# Mutating a minibinder against a diguanylate cyclase

The target is a diguanylate cyclase from Burkholderiales, possibly a single domain of the protein.

Target sequence: MRISLSRGLDSGPGELDVELFEYSLDWLLEAHRRYGEPVFSLICLRLSNMPQVAAALGEAQGQALVDSLLVRFVDSVRAADRCTQTGDDTLWLLLPYTDGEARMKVEQRLRRLSDLFEDQSPAIGLQVGGVTAPMDLRMHEDAGILMERVASRLS

Starting minibinder, 73 residues: MDDEDRRESRLEFLDENFKRLLKIIGSRLQEVVEFIAEHPDDGDAVVDALEDFPRFARKAEYFAPLFFEILLR

The binder lays two helices across a largely helical face of the target. On helix 1, F13 nestles among target W27, E30, A31, R34 and Y35, while L21 and I24 rest against target Y23. On helix 2, F56 covers target D17 and L20, and F63 and F67 reach target W27. Binder E16, R28, R55 and K59 add salt bridges.

All structures and binding effects described here are computed, and none has been measured. Each candidate carries mutations in the binder and is compared with the parent, the best design up to that point.

## L21E + F56N

In the parent, L21 lies against target Y23, and F56 against target D17 and L20. The pair of mutations is predicted to be very harmful, and the candidate has no reliable placement. Both remove hydrophobic surface, which probably leaves Y23 and L20 poorly covered.

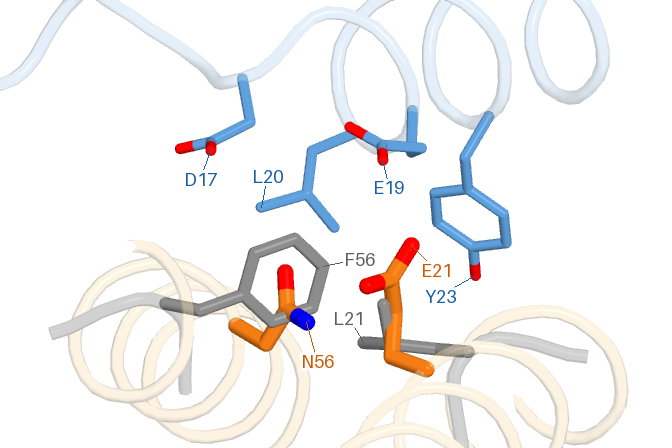
L21E and F56N overlaid on the parent's pose near target D17, E19, L20 and Y23, with old side chains gray, new ones orange and target residues blue. Here and below, any dashes link polar atoms that lie close in one sampled model; a bond that most other predictions lack is treated as absent in the text.

## F13Y + I70A

F13 contacts target W27, E30, A31, R34 and Y35, whereas I70 has no lasting contact. This candidate scores below the parent. Y13 keeps those neighbors and adds hydrogen bonds to W27 and A31, but binder F63 loses target W27. Burying a hydroxyl may cost more than its bonds repay, or the smaller A70 may loosen helix 2.

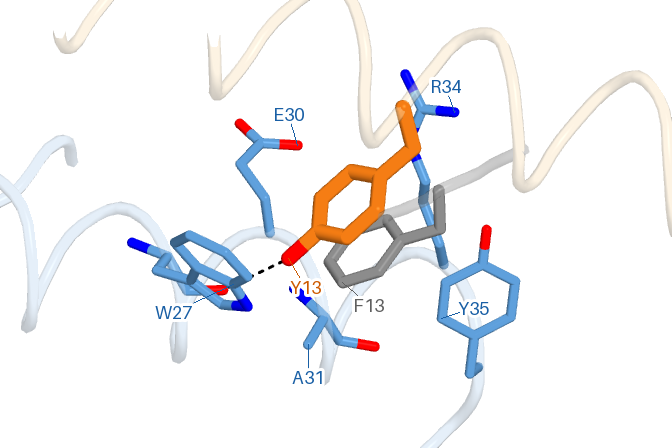
F13Y among target W27, E30, A31, R34 and Y35.

## L21E + A60G + F63W

L21 touches target Y23, A60 has no stable partner, and F63 spans target Y23, S24 and W27. Affinity is expected to fall sharply, and the binder's position becomes uncertain. A charge beside Y23, a helix-weakening glycine and a bulkier ring could each contribute.

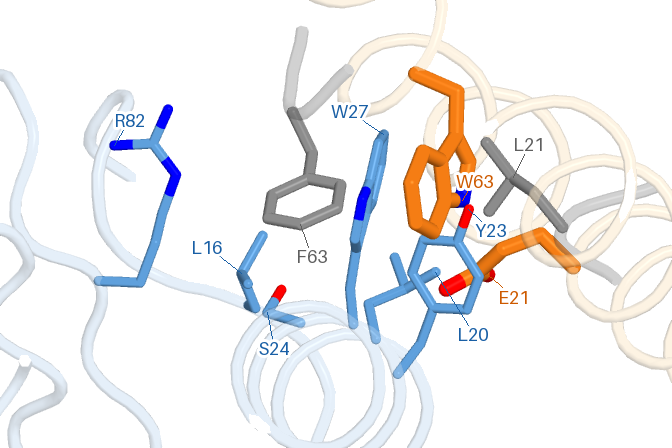
F63W and L21E overlaid on the parent's pose near target L20, Y23, S24 and W27.

## R10K + F67Q

R10 only grazes target Y35, and F67 leans on target W27. These mutations are predicted to strengthen binding greatly, and the candidate becomes the parent.

Q67 stays against W27 and hydrogen bonds to target Y23. K10 lies along Y35, forms a backbone hydrogen bond with it and makes a salt bridge to target E37. Binder R6 now engages both residues too. Some contacts disappear, including that of binder F63 with W27. The likely gain is a polar anchor on each helix, though the two mutations cannot be weighed separately.

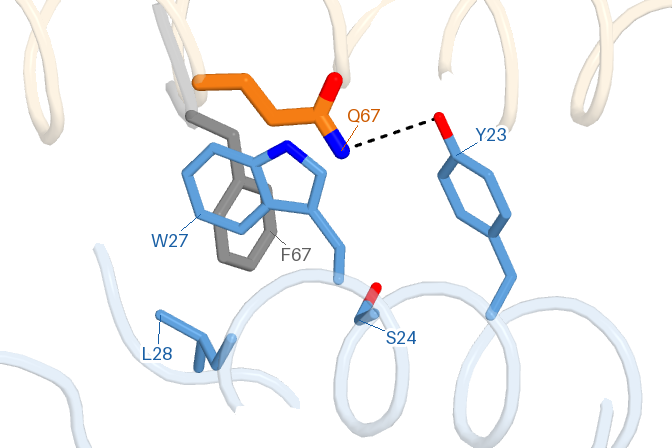
F67Q beside target Y23, S24, W27 and L28.

## L14S + F56D + L71Q

L14 began against target W27. In the parent, F56 covers target D17 and L20, and L71 meets target W27 and Y35. The candidate scores far below the parent and cannot be docked with confidence. Three hydrophobic side chains become polar, and D56 would probably be repelled by D17.

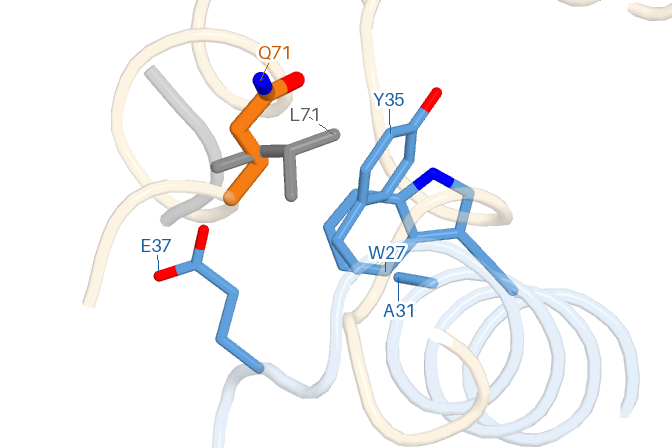
L71Q overlaid on the parent's pose near target W27, A31, Y35 and E37.

## R6N + L21P + F63Y

R6 holds target Y35 and E37, L21 touches target Y23, and F63 now contacts target L16, L20 and Y23. A large loss of affinity is expected, with no dependable pose. Asparagine cannot keep the salt bridge, and proline is likely to disrupt helix 1, so little can be concluded about Y63.

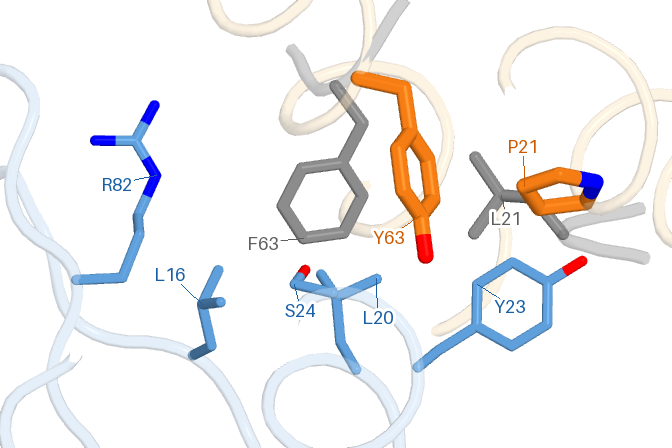
F63Y and L21P near target L16, L20, Y23 and S24.

## K10N + L21M

K10 engages target Y35 and E37, while L21 sits on target Y23. This combination is predicted to weaken binding severely, leaving the arrangement unresolved. Asparagine lacks the reach and charge to pair with E37. Methionine is hydrophobic but may fit Y23 less snugly than branched leucine.

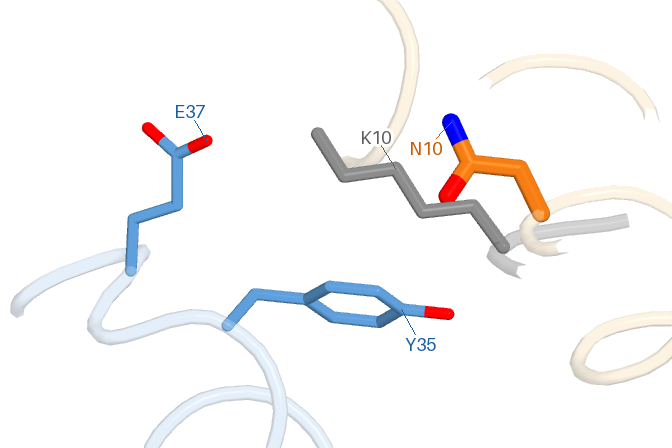
K10N beside target Y35 and E37.

## I24M + A60G + L71V

I24 rests on target Y23, A60 now touches target L20, and L71 lies against target W27 and Y35. The changes are predicted to be strongly harmful, and no convincing complex emerges. Shortening two side chains may open gaps, and glycine and valine both favor helices less than the residues they replace.

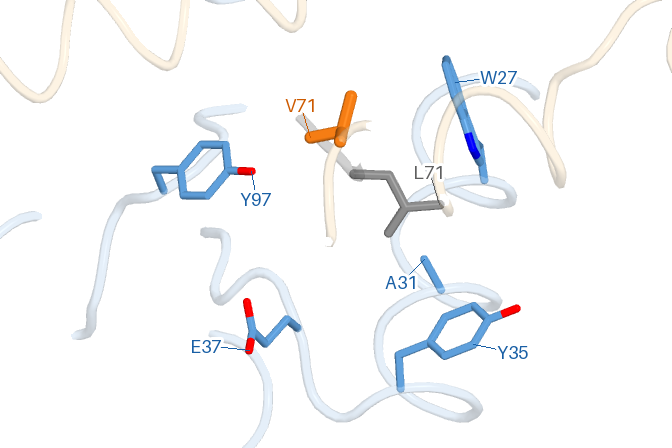
L71V near target W27, A31, Y35 and Y97.

## Y62E + F63E + L66Q

Y62 touches target P13, F63 covers target L16, L20 and Y23, and L66 meets target A80. Together the mutations are expected to enhance affinity, and all three pass into the next parent.

E63 hydrogen bonds to target S24 and forms a salt bridge with target R82. Q66 brushes A80 and R82, and E62 makes no persistent contact. Binder F35 picks up target I3, while binder R55 and K59 each lose a salt bridge. This edge of the site offers polar partners, which plausibly suit glutamate better than a ring, although E63 is never tested alone.

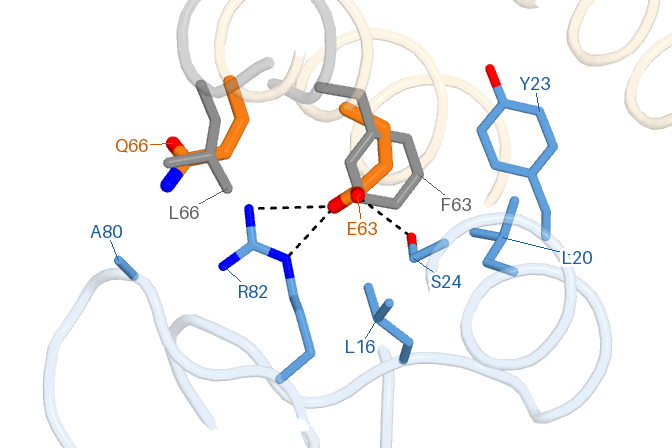
F63E and L66Q near target Y23, S24, A80 and R82.

## R28F + A45L

R28 forms salt bridges with target D17 and E19, and A45 has no regular contact. The result scores well below the parent and lacks a trustworthy pose. Phenylalanine offers no charge to the two carboxylates, a likely cause, though L45 might also disturb the fold.

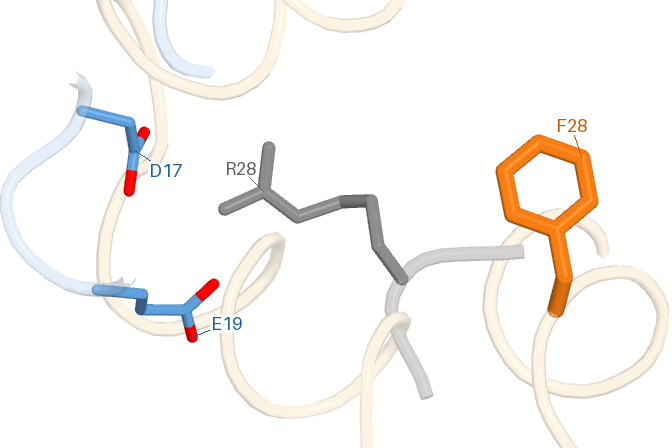
R28F overlaid on the parent's pose beside target D17 and E19.

## F13R + R20M

F13 fills the space between target W27 and Y35, next to E30, A31 and R34. Binder R20 now pairs with E30. Binding is predicted to weaken greatly, and the binder finds no clear position. R13 would bring positive charge into a largely nonpolar site beside R34, while M20 gives up a salt bridge.

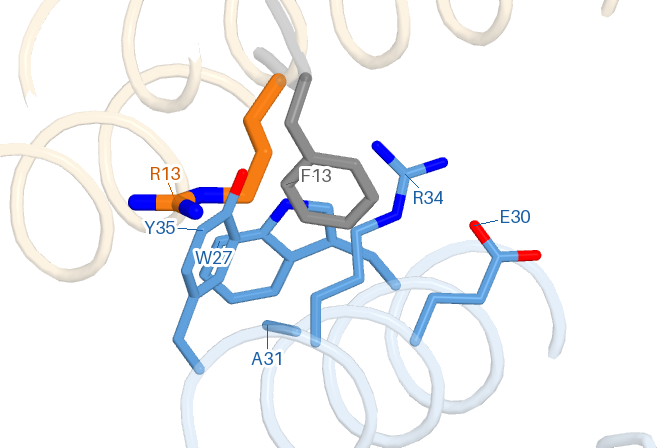
F13R overlaid on the parent's pose among target W27, E30, A31, R34 and Y35.

## R28H + R55V

R28 pairs with target D17 and E19, and R55 with target D10. Replacing both is expected to reduce affinity substantially, and the docking is unreliable. Histidine is shorter and mostly neutral, so, like phenylalanine, it probably cannot stand in for arginine at this acidic patch. Valine removes another charge.

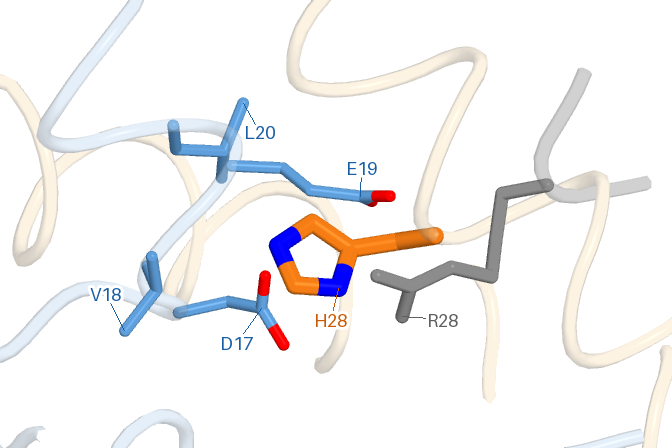
R28H overlaid on the parent's pose near target D17, V18, E19 and L20.

## F56Q + Q66W + I70M

F56 covers target D17 and L20, Q66 skims target A80 and R82, and I70 now contacts target W27, P38, P96 and Y97. The set is predicted to be very harmful.

W66 spreads over target S24, W27, L28, A80, R82 and P96, and M70 keeps most of the old contacts. However, Q56 leaves L20, and binder S9 and K10 loosen their hold on target Y35. The extensive tryptophan contact apparently cannot offset these losses, and its bulk may even contribute to them.

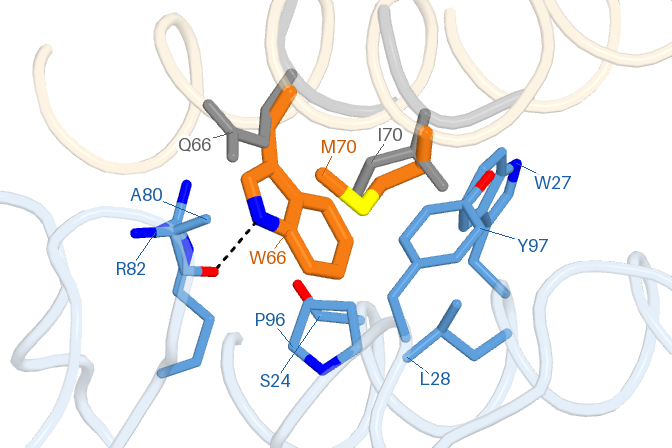
Q66W and I70M near target W27, A80, R82, P96 and Y97.

## E8A + N17S

E8 has no consistent target partner. N17 touches target W27 and makes a backbone hydrogen bond with target Y23. This candidate scores far below the parent, and its pose is in doubt. The contacts offer no clear explanation.

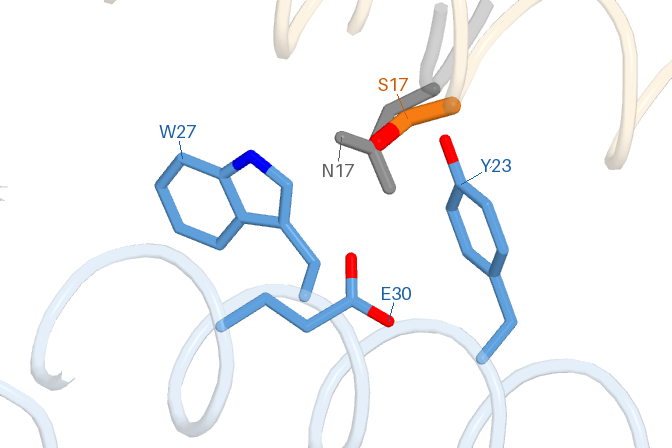
N17S overlaid on the parent's pose near target Y23, W27 and E30.

## N17S + D48E

N17 again starts against target Y23 and W27, and D48 has no lasting contact. This pairing is predicted to be helpful and is carried forward.

S17 keeps the backbone bond with Y23 and gains a hydrogen bond to W27. E48 just reaches target S4, binder D52 meets target I3, and binder R20 loses target E30. A small hydroxyl may suit the space beside W27, but N17S also appears in the previous candidate, so its effect cannot be judged apart from the accompanying mutation.

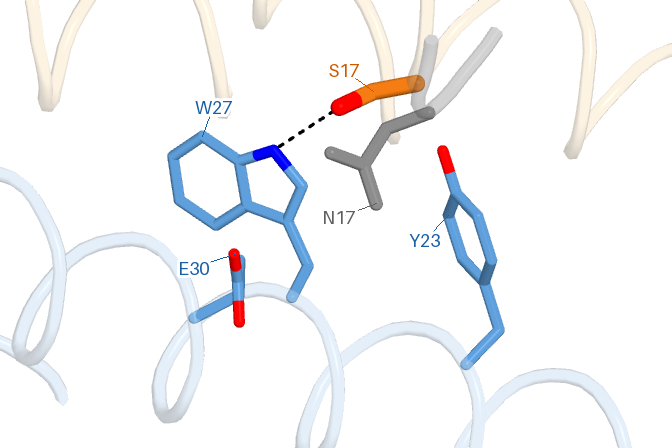
N17S near target Y23, W27 and E30.

## E16G + E31Q

E16 forms a salt bridge with target R34. E31 touches target M1 and lies near the like-charged target E19. The mutations are predicted to be harmless, with no clear gain, so the parent stays. Neither new residue holds a contact, and binder F35 loses target I3, but binder R20 regains target E30. That bridge and the relief of repulsion may balance the losses.

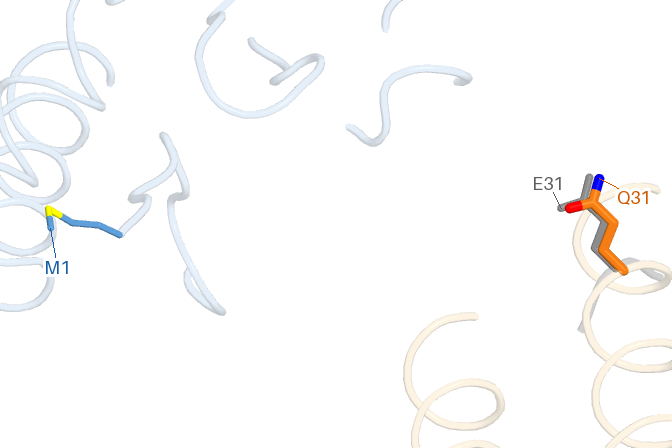
E31Q near target M1.

## S9A + Q67I

S9 hydrogen bonds to target Y35. Q67 hydrogen bonds to target Y23 and also lies against target W27. The pair is expected to reduce affinity markedly. A9 hardly reaches Y35, and I67 touches both rings without the hydrogen bond. Binder K10 also loses target E37, and binder Q66 its bond to the backbone of target A80. Nonpolar contact alone seems insufficient at one or both positions.

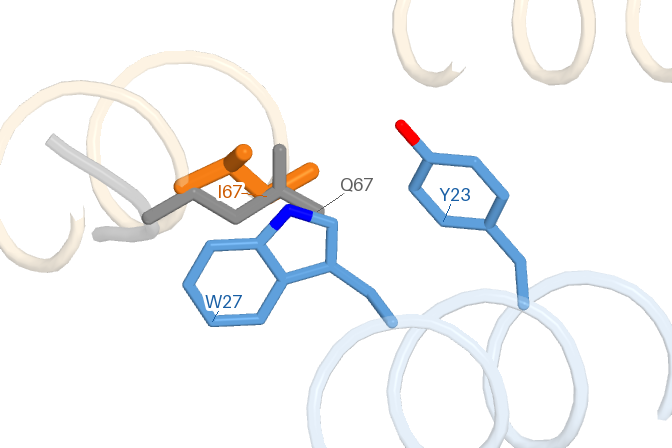
Q67I beside target Y23 and W27.

## K59R + Q67E

K59 lies along target S11 and E15 and hydrogen bonds to the backbone of target G12 and E15. Q67 engages target Y23 and W27. The candidate scores far below the parent. The binder shifts, neither new residue keeps a stable contact, and binder F35 leaves target M1 and I3. Glutamate may be costly to bury beside the rings, and arginine may fit the loop poorly.

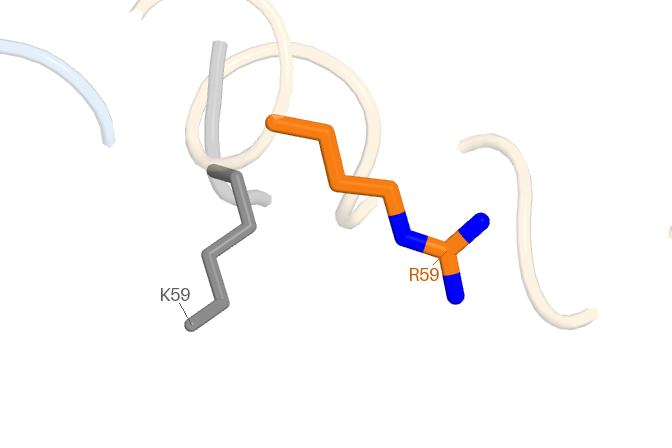
K59R with the parent overlaid on the new pose, where no target residue is near enough to be drawn.

## The final design

The best design carries R10K + N17S + D48E + Y62E + F63E + L66Q + F67Q. It scores far above the start, and its interface is predicted with confidence.

Final sequence: MDDEDRRESKLEFLDESFKRLLKIIGSRLQEVVEFIAEHPDDGDAVVEALEDFPRFARKAEEEAPQQFEILLR

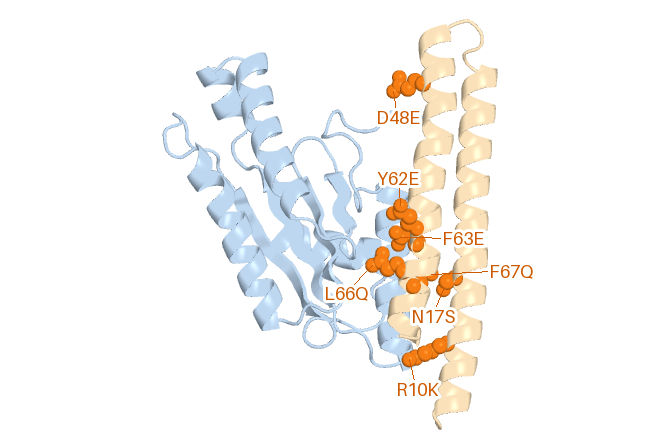
The final complex, with the target pale blue, the binder pale orange and side chains that differ from the start as orange spheres.

## What the target wants from a binder

These preferences come from combined mutations, so each is an inference. The predictions favor hydrophobic cover for target L20, Y23, W27 and Y35, supplied by binder F13, L21, I24, F56, A60, I70 and L71. Among these aromatic rings, they also favor neutral hydrogen-bonding groups: binder S9 at Y35, Q67 at Y23 and, less certainly, S17 at W27.

Around this center, the models prefer complementary charges. Binder R6 and K10 pair with target E37, R28 with target D17, and E63 with target R82, which binder Q66 also hydrogen bonds. Binder K59 holds the backbone of the target loop at G12 and E15, whereas the salt bridge from binder E16 appears dispensable.

The predictions disfavor polar replacements at binder positions 13, 56 and 71, every replacement tried for L21, loss of positive charge at 6, 10 or 28, and isoleucine or glutamate at 67. Proline at 21 and glycine at 60 also look risky, and added contact area is no guarantee of stronger predicted binding.